# Editing an antibody Fv against a Flavobacteriales sorting domain protein

The target is a secretion system C-terminal sorting domain-containing protein from Flavobacteriales.

Target sequence: MKTKLLLILFFVSAFSFAQLSTDQKDEFTISPNPAKNKLNIKLSNEKDDLKIEVYDVLGKRVHKGVITKLESSINVSNWKSGVYLVRISNDKSTQTKRFIKQ

Starting Fv, with VH and VL each numbered sequentially: VH: QVQLQQSGPRLVRPSQTLSLTCAISGDSVTNSDVIWSWIRQSPSRGLEWLGRTLFFGRRFDDYAVSVKSRITVNPDTSRNQFTLQLNSVTPEDTALYYCARFELQLDGAGGYIDYWGQGTLVTVSS VL: QSALTQPASVSGSPGQSITISCTGTSSDFGDYKYISWYQQHPDKAPKVLLYEVSKRPSGVSSRFSGSKSGNTASLTISGLQAEDQADYHCSSAGSKEGWVFGGGTKLTVL

The two are predicted to dock like this:
Amino acid sequence: MKTKLLLILFFVSAFSFAQLSTDQKDEFTISPNPAKNKLNIKLSNEKDDLKIEVYDVLGKRVHKGVITKLESSINVSNWKSGVYLVRISNDKSTQTKRFIKQ
Amino acid sequence: QVQLQQSGPRLVRPSQTLSLTCAISGDSVTNSDVIWSWIRQSPSRGLEWLGRTLFFGRRFDDYAVSVKSRITVNPDTSRNQFTLQLNSVTPEDTALYYCARFELQLDGAGGYIDYWGQGTLVTVSS
Amino acid sequence: QSALTQPASVSGSPGQSITISCTGTSSDFGDYKYISWYQQHPDKAPKVLLYEVSKRPSGVSSRFSGSKSGNTASLTISGLQAEDQADYHCSSAGSKEGWVFGGGTKLTVL
């Protein structure tokens, strides 16, 4: 967190507004996506434990847990093929990404 | 402005196939941020979700267990519409049928139905 | 029979607050966050009031609020107006049947 760096980036003209979302850095990635058997999650850093919840697109929760490591893997072999919403959160922030189960 | 315009018959005989069409304006049936659904309403069962189609790289479909053996929801990208086919109807299928758009709210990991068609009252009777 | 139970009717006077309940019969209803509420006037399609228990889409009055405790979700309407007379439906994902709706509640404003 460097406020001075953010101000320098926004000093440049109207195109600097793309940098107003510096807090939008990826907190996690899912790879591979689509996947057949595993939901693999890699965190950008690991300061705090993070809650993970996975929902189908109609809002049924299919997984609930805590991520404590930089890399985690969830067995999804028995999940129905489809699009899922992977929500990772703590007390300060929430980020959601789509996962495709093959 | 999104609009869902329904068309189809109001009377279908038992054992026949009920076919309804939902034409979309102001959006695309291939919009990957929404789910296209059919819902019906009757006095005895209230609102009842029937089935949906989601386009995300390819088509993903899902159907309510109660009708899964008889139902198909088909997107038609060339006409920007989606259809309901419900086979082997009985009088219990008499209902007001709606098509609907389910808007995904990615920040909240969920969504809601934000647009409905005008409704088509379908009677199944001899 | 609906997996979500709502009272058949409720009533209130203009300016009062009322609450409509929606109780799940599924053992895992308490874990769902995608509980939504729809208002339906006669001869009209339903219109969303709340999603994710308590979130309001743009354009929905702050007089509509929502909460959830255990297996019961609640819609509260404050400052009742004549226009609030309508049917109200809760909705959620069911553990066995996909999306489900409650049986609906008729609100009468006296």

All structures and binding outcomes described here come from computation, and none has been measured.

## 1. VH F56Y and VL A93P

In the starting design, the first template, VH F56 lies against target V83, R98 and I100, while VL A93 meets the target loop of L58, G59 and K60. The variant ranks better and becomes the template.

Both new residues keep these partners, although VH R52 leaves target L58. Tyrosine preserves the aromatic ring and proline may stiffen CDR-L3, but neither edit can be credited separately.

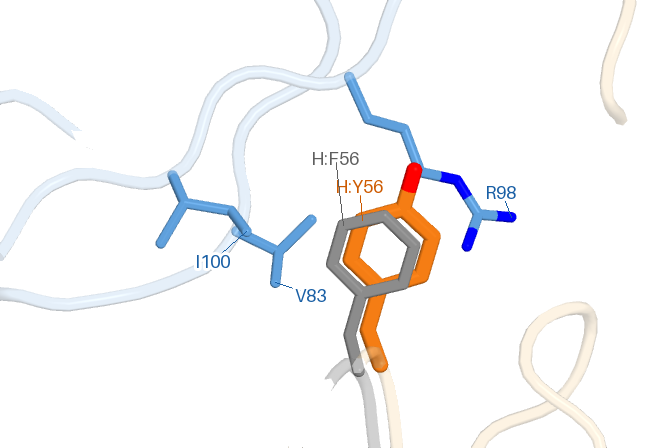
VH F56Y, with the old side chain in gray, the new one in orange, and target V83, R98 and I100 in blue. Throughout, dashed lines are the polar contacts of just the one model drawn; the description keeps to bonds found in a majority of the models.

## 2. VH S32G

VH S32, in CDR-H1, makes a backbone hydrogen bond with target R98. With glycine the ranking is essentially unchanged, and the template stays. The bond survives, probably because it does not require the serine side chain.

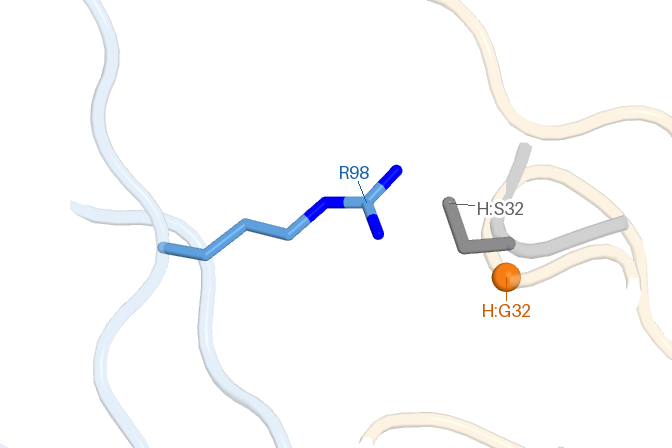
VH S32G beside target R98.

## 3. VH L106V and VL S95R

VH L106, in CDR-H3, grazes target T96 and R98, and VL S95, in CDR-L3, has a backbone hydrogen bond with target K60. The pair is computed to be unfavorable and is dropped.

VL R95 keeps the bond, but VH V106 now meets target L6 and L7, near the N-terminus. This change of partners may reflect a less suitable loop placement. Alternatively, the arginine may bring unwelcome positive charge near target K60.

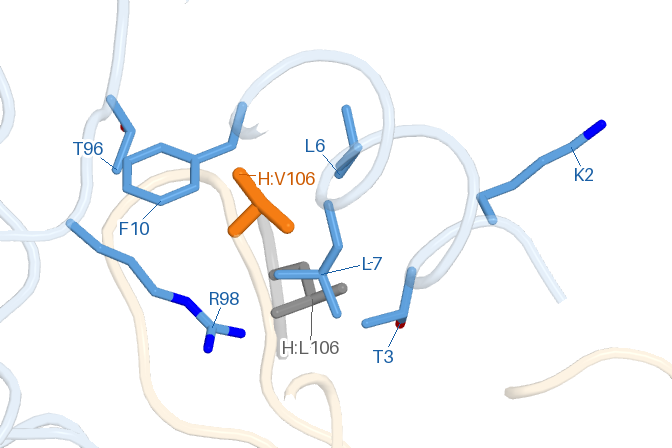
VH L106V with target K2, T3, L6, L7, F10, T96 and R98.

## 4. VH I35M

VH I35, in CDR-H1, rests on target V57. Methionine ranks worse, so isoleucine stays. The longer side chain reaches target L58 as well as V57, so the contacts alone do not explain the result. A rigid, branched residue may simply fit this space better.

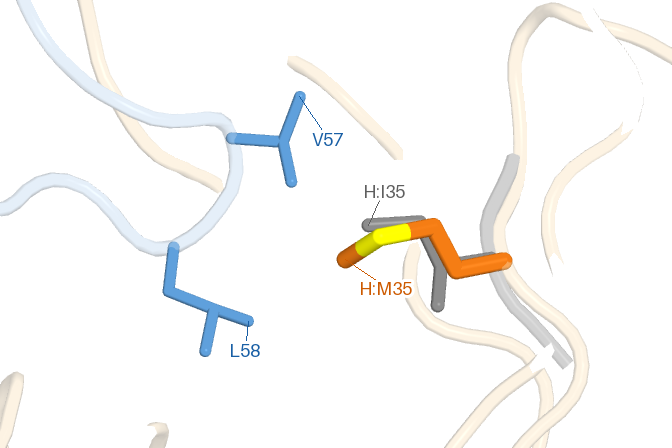
VH I35M near target V57 and L58, with the old binder superimposed on the new pose.

## 5. VH D61G

VH D61, in CDR-H2, has no lasting contact with the target. The edit is computed to be unfavorable and is not kept.

Glycine makes no steady contact either. Elsewhere, VH R52 regains target L58 and VL D31 loses its packing against target R61. The cost is probably indirect, perhaps through a loosened backbone.

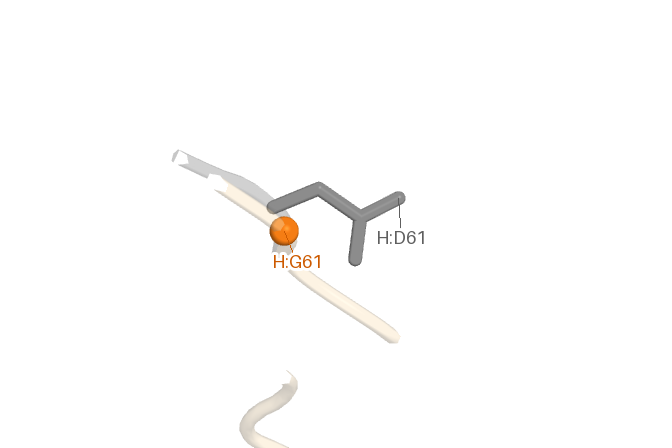
VH D61G, with no target residue near enough to draw.

## 6. VL P93A and VL K96D

VL P93 covers target L58, G59 and K60, while VL K96 only brushes K60. This variant ranks level with the template, which is retained.

The restored alanine touches target G59 and K60 but not L58, and the aspartate finds no steady partner. Proline thus seems dispensable here, unless the charge reversal masks its loss.

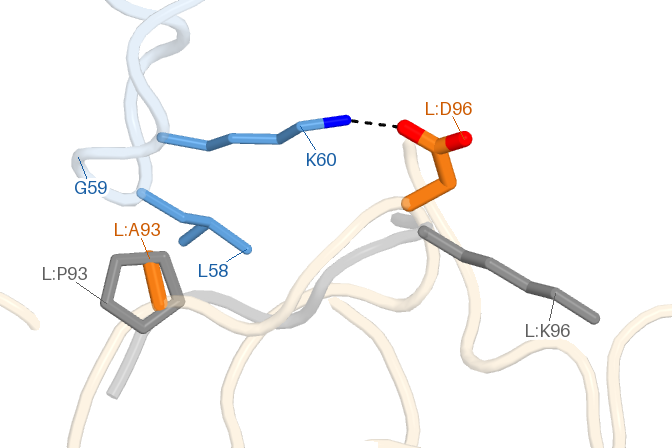
VL P93A and K96D beside target L58, G59 and K60.

## 7. VH F60L

The ring of VH F60, in CDR-H2, lies across target G82, V83 and I100. Leucine ranks far worse and is discarded.

The complex can no longer be modelled with confidence, so new contacts cannot be assigned. Since leucine is also hydrophobic, the result suggests that this patch needs the broad, flat face of an aromatic ring.

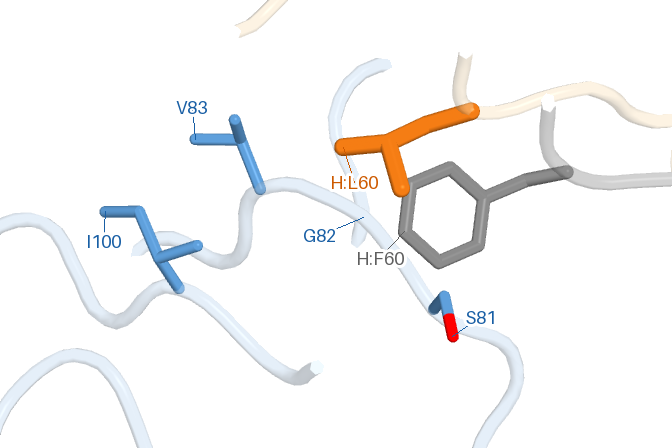
VH F60L with target S81, G82, V83 and I100.

## 8. VH L104D

VH L104, in CDR-H3, makes a nonpolar contact with target V57. Aspartate is computed to be strongly unfavorable, and the template stands. No reliable binding arrangement emerges. A likely reason is that a carboxylate must shed water to approach this hydrophobic surface and gains little in return.

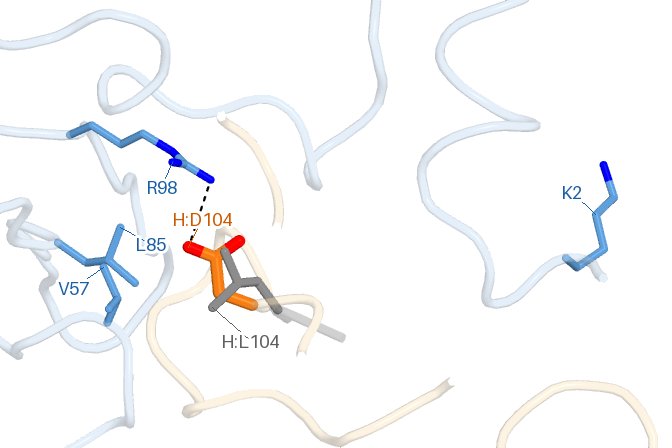
VH L104D with target K2, V57, L85 and R98.

## 9. VH E103L, VH L104E, VH A109K and VL G98Y

VH E103 has no steady target partner, VH L104 touches target V57, and VH A109 sits against target Y55 and L85. VL G98 skims target L58. The combination ranks far worse and is set aside.

Again the predicted placement is unreliable. An acid at VH 104 may repeat the problem of variant 8, though the other edits, including a long lysine in place of a small alanine, could contribute.

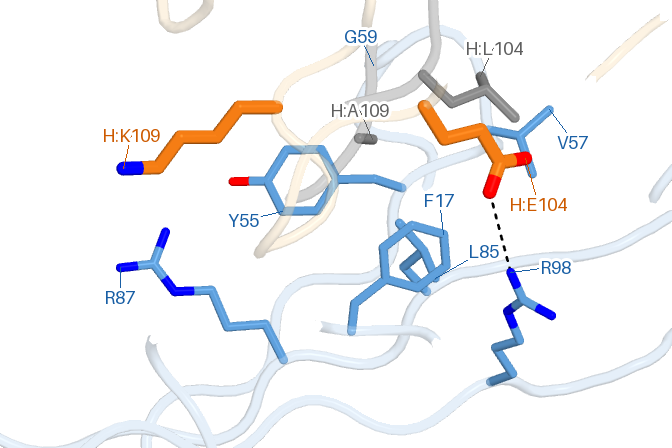
VH L104E and A109K with target F17, Y55, V57, G59, L85, R87 and R98.

## 10. VH F102M

VH F102, in CDR-H3, presses against target L58. Methionine is computed to be favorable and enters the template.

It keeps the same partner, while VH Y56 loses its contact with target V83. The contacts offer no clear explanation for the gain, but a flexible side chain may settle around the target leucine more easily than a ring.

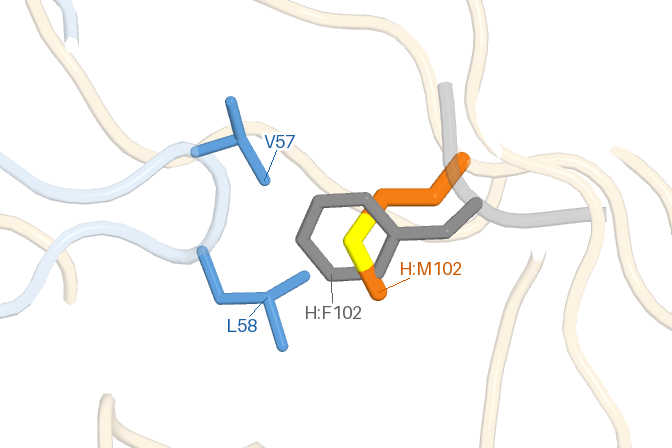
VH F102M beside target V57 and L58.

## 11. VH F60M, VH A109S, VL Y34M and VL S95D

In the current template, VH F60 contacts target V83 and I100, and VH A109 contacts target Y55. VL Y34 lies on target Y55 and G59, and VL S95 has its backbone bond with target K60. Together the edits rank far worse, and none is kept.

VH M60 touches target G82 and V83 but misses I100, and VH S109 disengages. Both edited VL positions keep their partners. Among other shifts, VL K33 pairs with target E53 but nears the like-charged R61, and VL P93 leaves target L58. Losing the ring at VH 60 is a plausible cause, given variant 7, but is not isolated here.

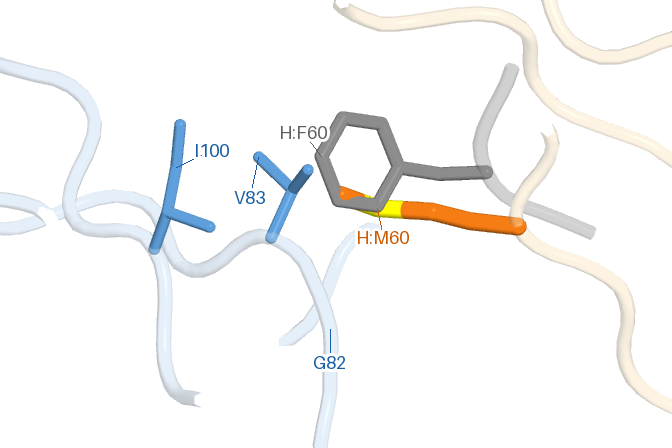
VH F60M with target G82, V83 and I100.

## 12. VH F60W and VH D107E

VH F60 rests on target V83 and I100, and VH D107 forms a backbone hydrogen bond with target R87. The variant ranks better, and both edits are carried forward.

Tryptophan spans target G82, V83 and I100, glutamate preserves the backbone bond, and VH Y56 recovers target V83. Fuller coverage by the larger ring is a reasonable explanation, although the longer acid may also help near the target arginine.

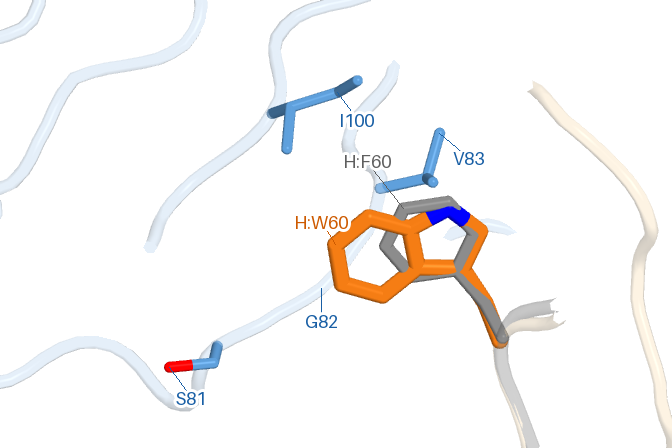
VH F60W with target S81, G82, V83 and I100, the old binder overlaid on the new pose.

## 13. VH Y56T and VH E107S

VH Y56 lies against target V83, R98 and I100, while VH E107 holds the backbone bond with target R87. These edits are computed to be highly unfavorable, leaving the template as it is.

The binder shifts on the target. Threonine scarcely reaches target V83, and serine makes its backbone bond with target T96 instead. Removing the ring probably deprives CDR-H2 of an anchor, though the lost negative charge may matter too.

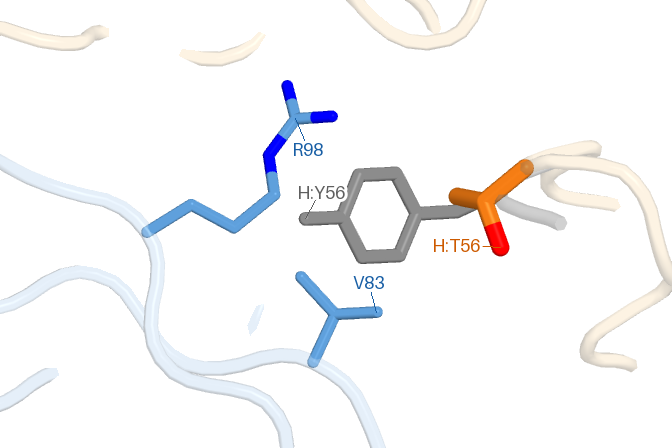
VH Y56T with target V83 and R98, the old binder overlaid on the new pose.

## 14. VH L54F and VH G57Y

Within CDR-H2, VH L54 touches target V83, and VH G57 has no persistent contact. The variant ranks far worse and is not adopted.

Phenylalanine reaches target V57 and V83, and tyrosine meets target P34 and I100. However, VH M102 leaves target L58, VL S95 loses its bond with target K60, and VL E97 loses a salt bridge with target K80. Extra bulk here may pry other parts of the interface apart.

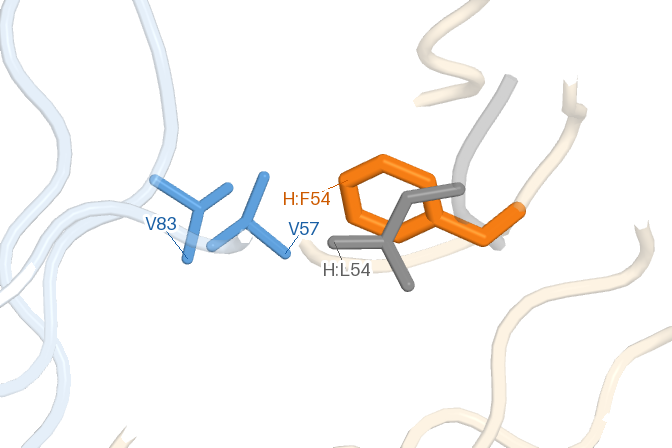
VH L54F beside target V57 and V83.

## 15. VH S32T

VH S32 still has its backbone hydrogen bond with target R98. Threonine is computed to be roughly neutral, so serine remains. The bond persists, as it does with glycine, suggesting that the choice among small side chains matters little.

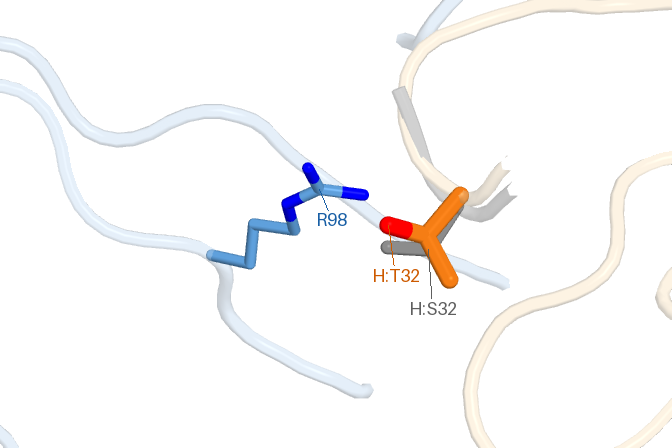
VH S32T beside target R98.

## 16. VH D33N, VH G57L, VH G108A and VH G111V

VH D33 forms a salt bridge with target R98, and VH G108 lightly touches target R87. VH G57 and G111 have no steady partners. The set ranks better and becomes the template.

Asparagine replaces the salt bridge with a hydrogen bond. VH L57 grazes target I100, VH A108 stays in marginal contact with target R87, and VH V111 now sits against target L58. The added packing, or stiffer loops with fewer glycines, may account for the gain, but the contributions cannot be separated.

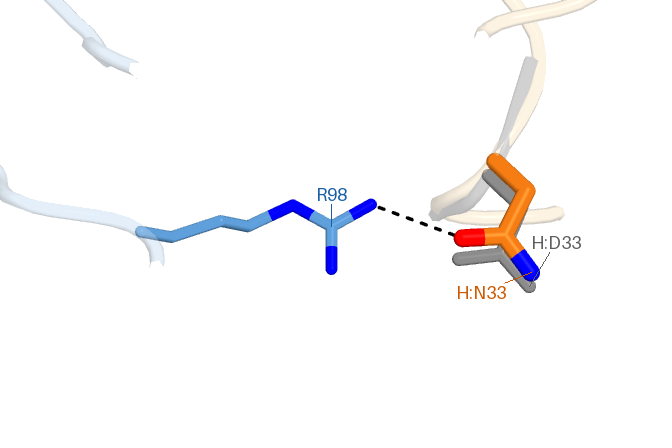
VH D33N beside target R98.

## 17. VL W99Y

VL W99, in CDR-L3, leans on target L58. Tyrosine ranks about the same, and the template keeps tryptophan. The smaller ring still meets target L58 and appears sufficient, although VH I35 loses its own contact with that residue.

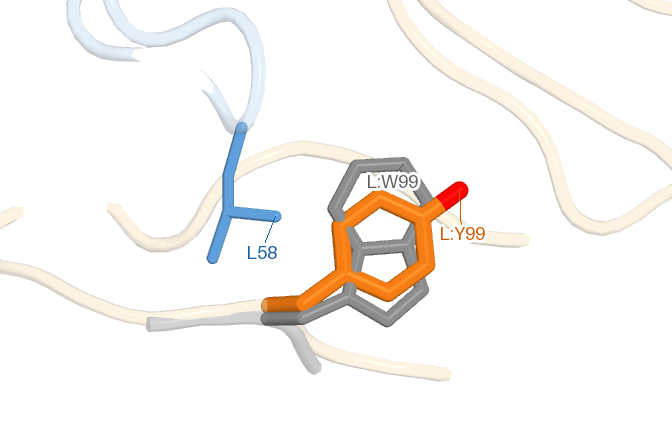
VL W99Y beside target L58.

## 18. VH Y56S and VL P93S

VH Y56 covers target V83, R98 and I100, and VL P93 covers target L58, G59 and K60. The double edit is computed to be strongly unfavorable and is rejected.

VH S56 hydrogen bonds to target R98, while VL S93 touches target L58 and bonds to its backbone. VH L57 and VL Y32 gain packing on target I100 and R61, respectively. However, VH I35 and M102 leave target L58, and VH E107 loses a backbone bond with target T96. The new hydrogen bonds apparently cannot replace the lost nonpolar contact. Variants 6 and 13 point tentatively to VH 56 as the larger loss.

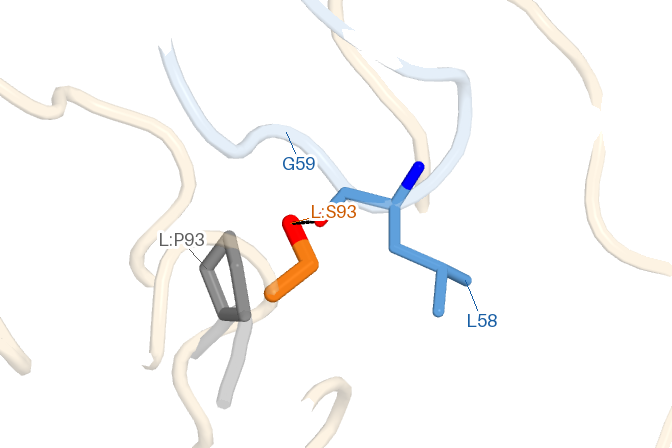
VL P93S with target L58 and G59, the old binder overlaid on the new pose.

## The resulting design

Variant 16 is the best overall. It ranks far better than the start, and its interface is predicted with confidence. It carries VH D33N, F56Y, G57L, F60W, F102M, D107E, G108A and G111V, together with VL A93P.

Final sequences: VH: QVQLQQSGPRLVRPSQTLSLTCAISGDSVTNSNVIWSWIRQSPSRGLEWLGRTLFYLRRWDDYAVSVKSRITVNPDTSRNQFTLQLNSVTPEDTALYYCARMELQLEAAGVYIDYWGQGTLVTVSS VL: QSALTQPASVSGSPGQSITISCTGTSSDFGDYKYISWYQQHPDKAPKVLLYEVSKRPSGVSSRFSGSKSGNTASLTISGLQAEDQADYHCSSPGSKEGWVFGGGTKLTVL

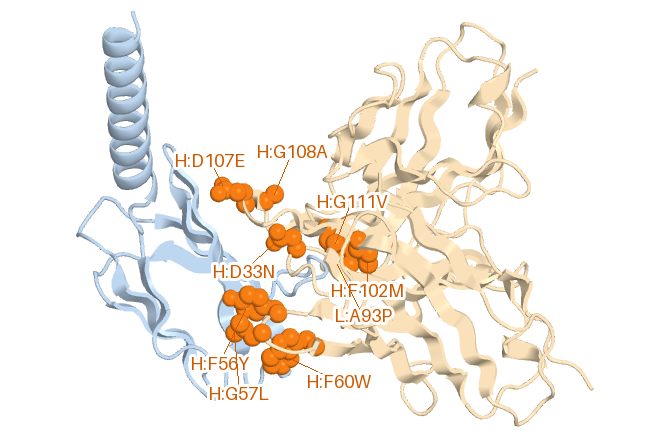
The final complex, with the target in pale blue, the binder in pale orange and side chains that differ from the start as orange spheres.

## What this target wants from a binder

The predictions favor aromatic residues at VH 56 and 60, covering the target strand surface around V83 and I100. The evidence is most direct at VH 60, where leucine alone is very costly. They also favor a nonpolar enclosure for target L58, formed by VH I35, W49, M102 and V111 with VL P93 and W99. Tyrosine serves about equally at VL 99. In the best design, hydrophobic VH L104 and small VH A109 lie against target L85.

Polar partners complete the modelled interface. VH N33 bonds to target R98, VL D28 and D31 pair with target K60 and R61, and VH D62 and VL E97 pair with target K80. The backbone bond at VH 32 tolerates glycine, serine or threonine.

The predictions disfavor an acid at VH 104, methionine at VH 35, glycine at VH 61, and large rings at VH 54 and 57 together. Every variant that gives up the aromatic ring at VH 56 or 60 ranks far worse, even when it gains hydrogen bonds.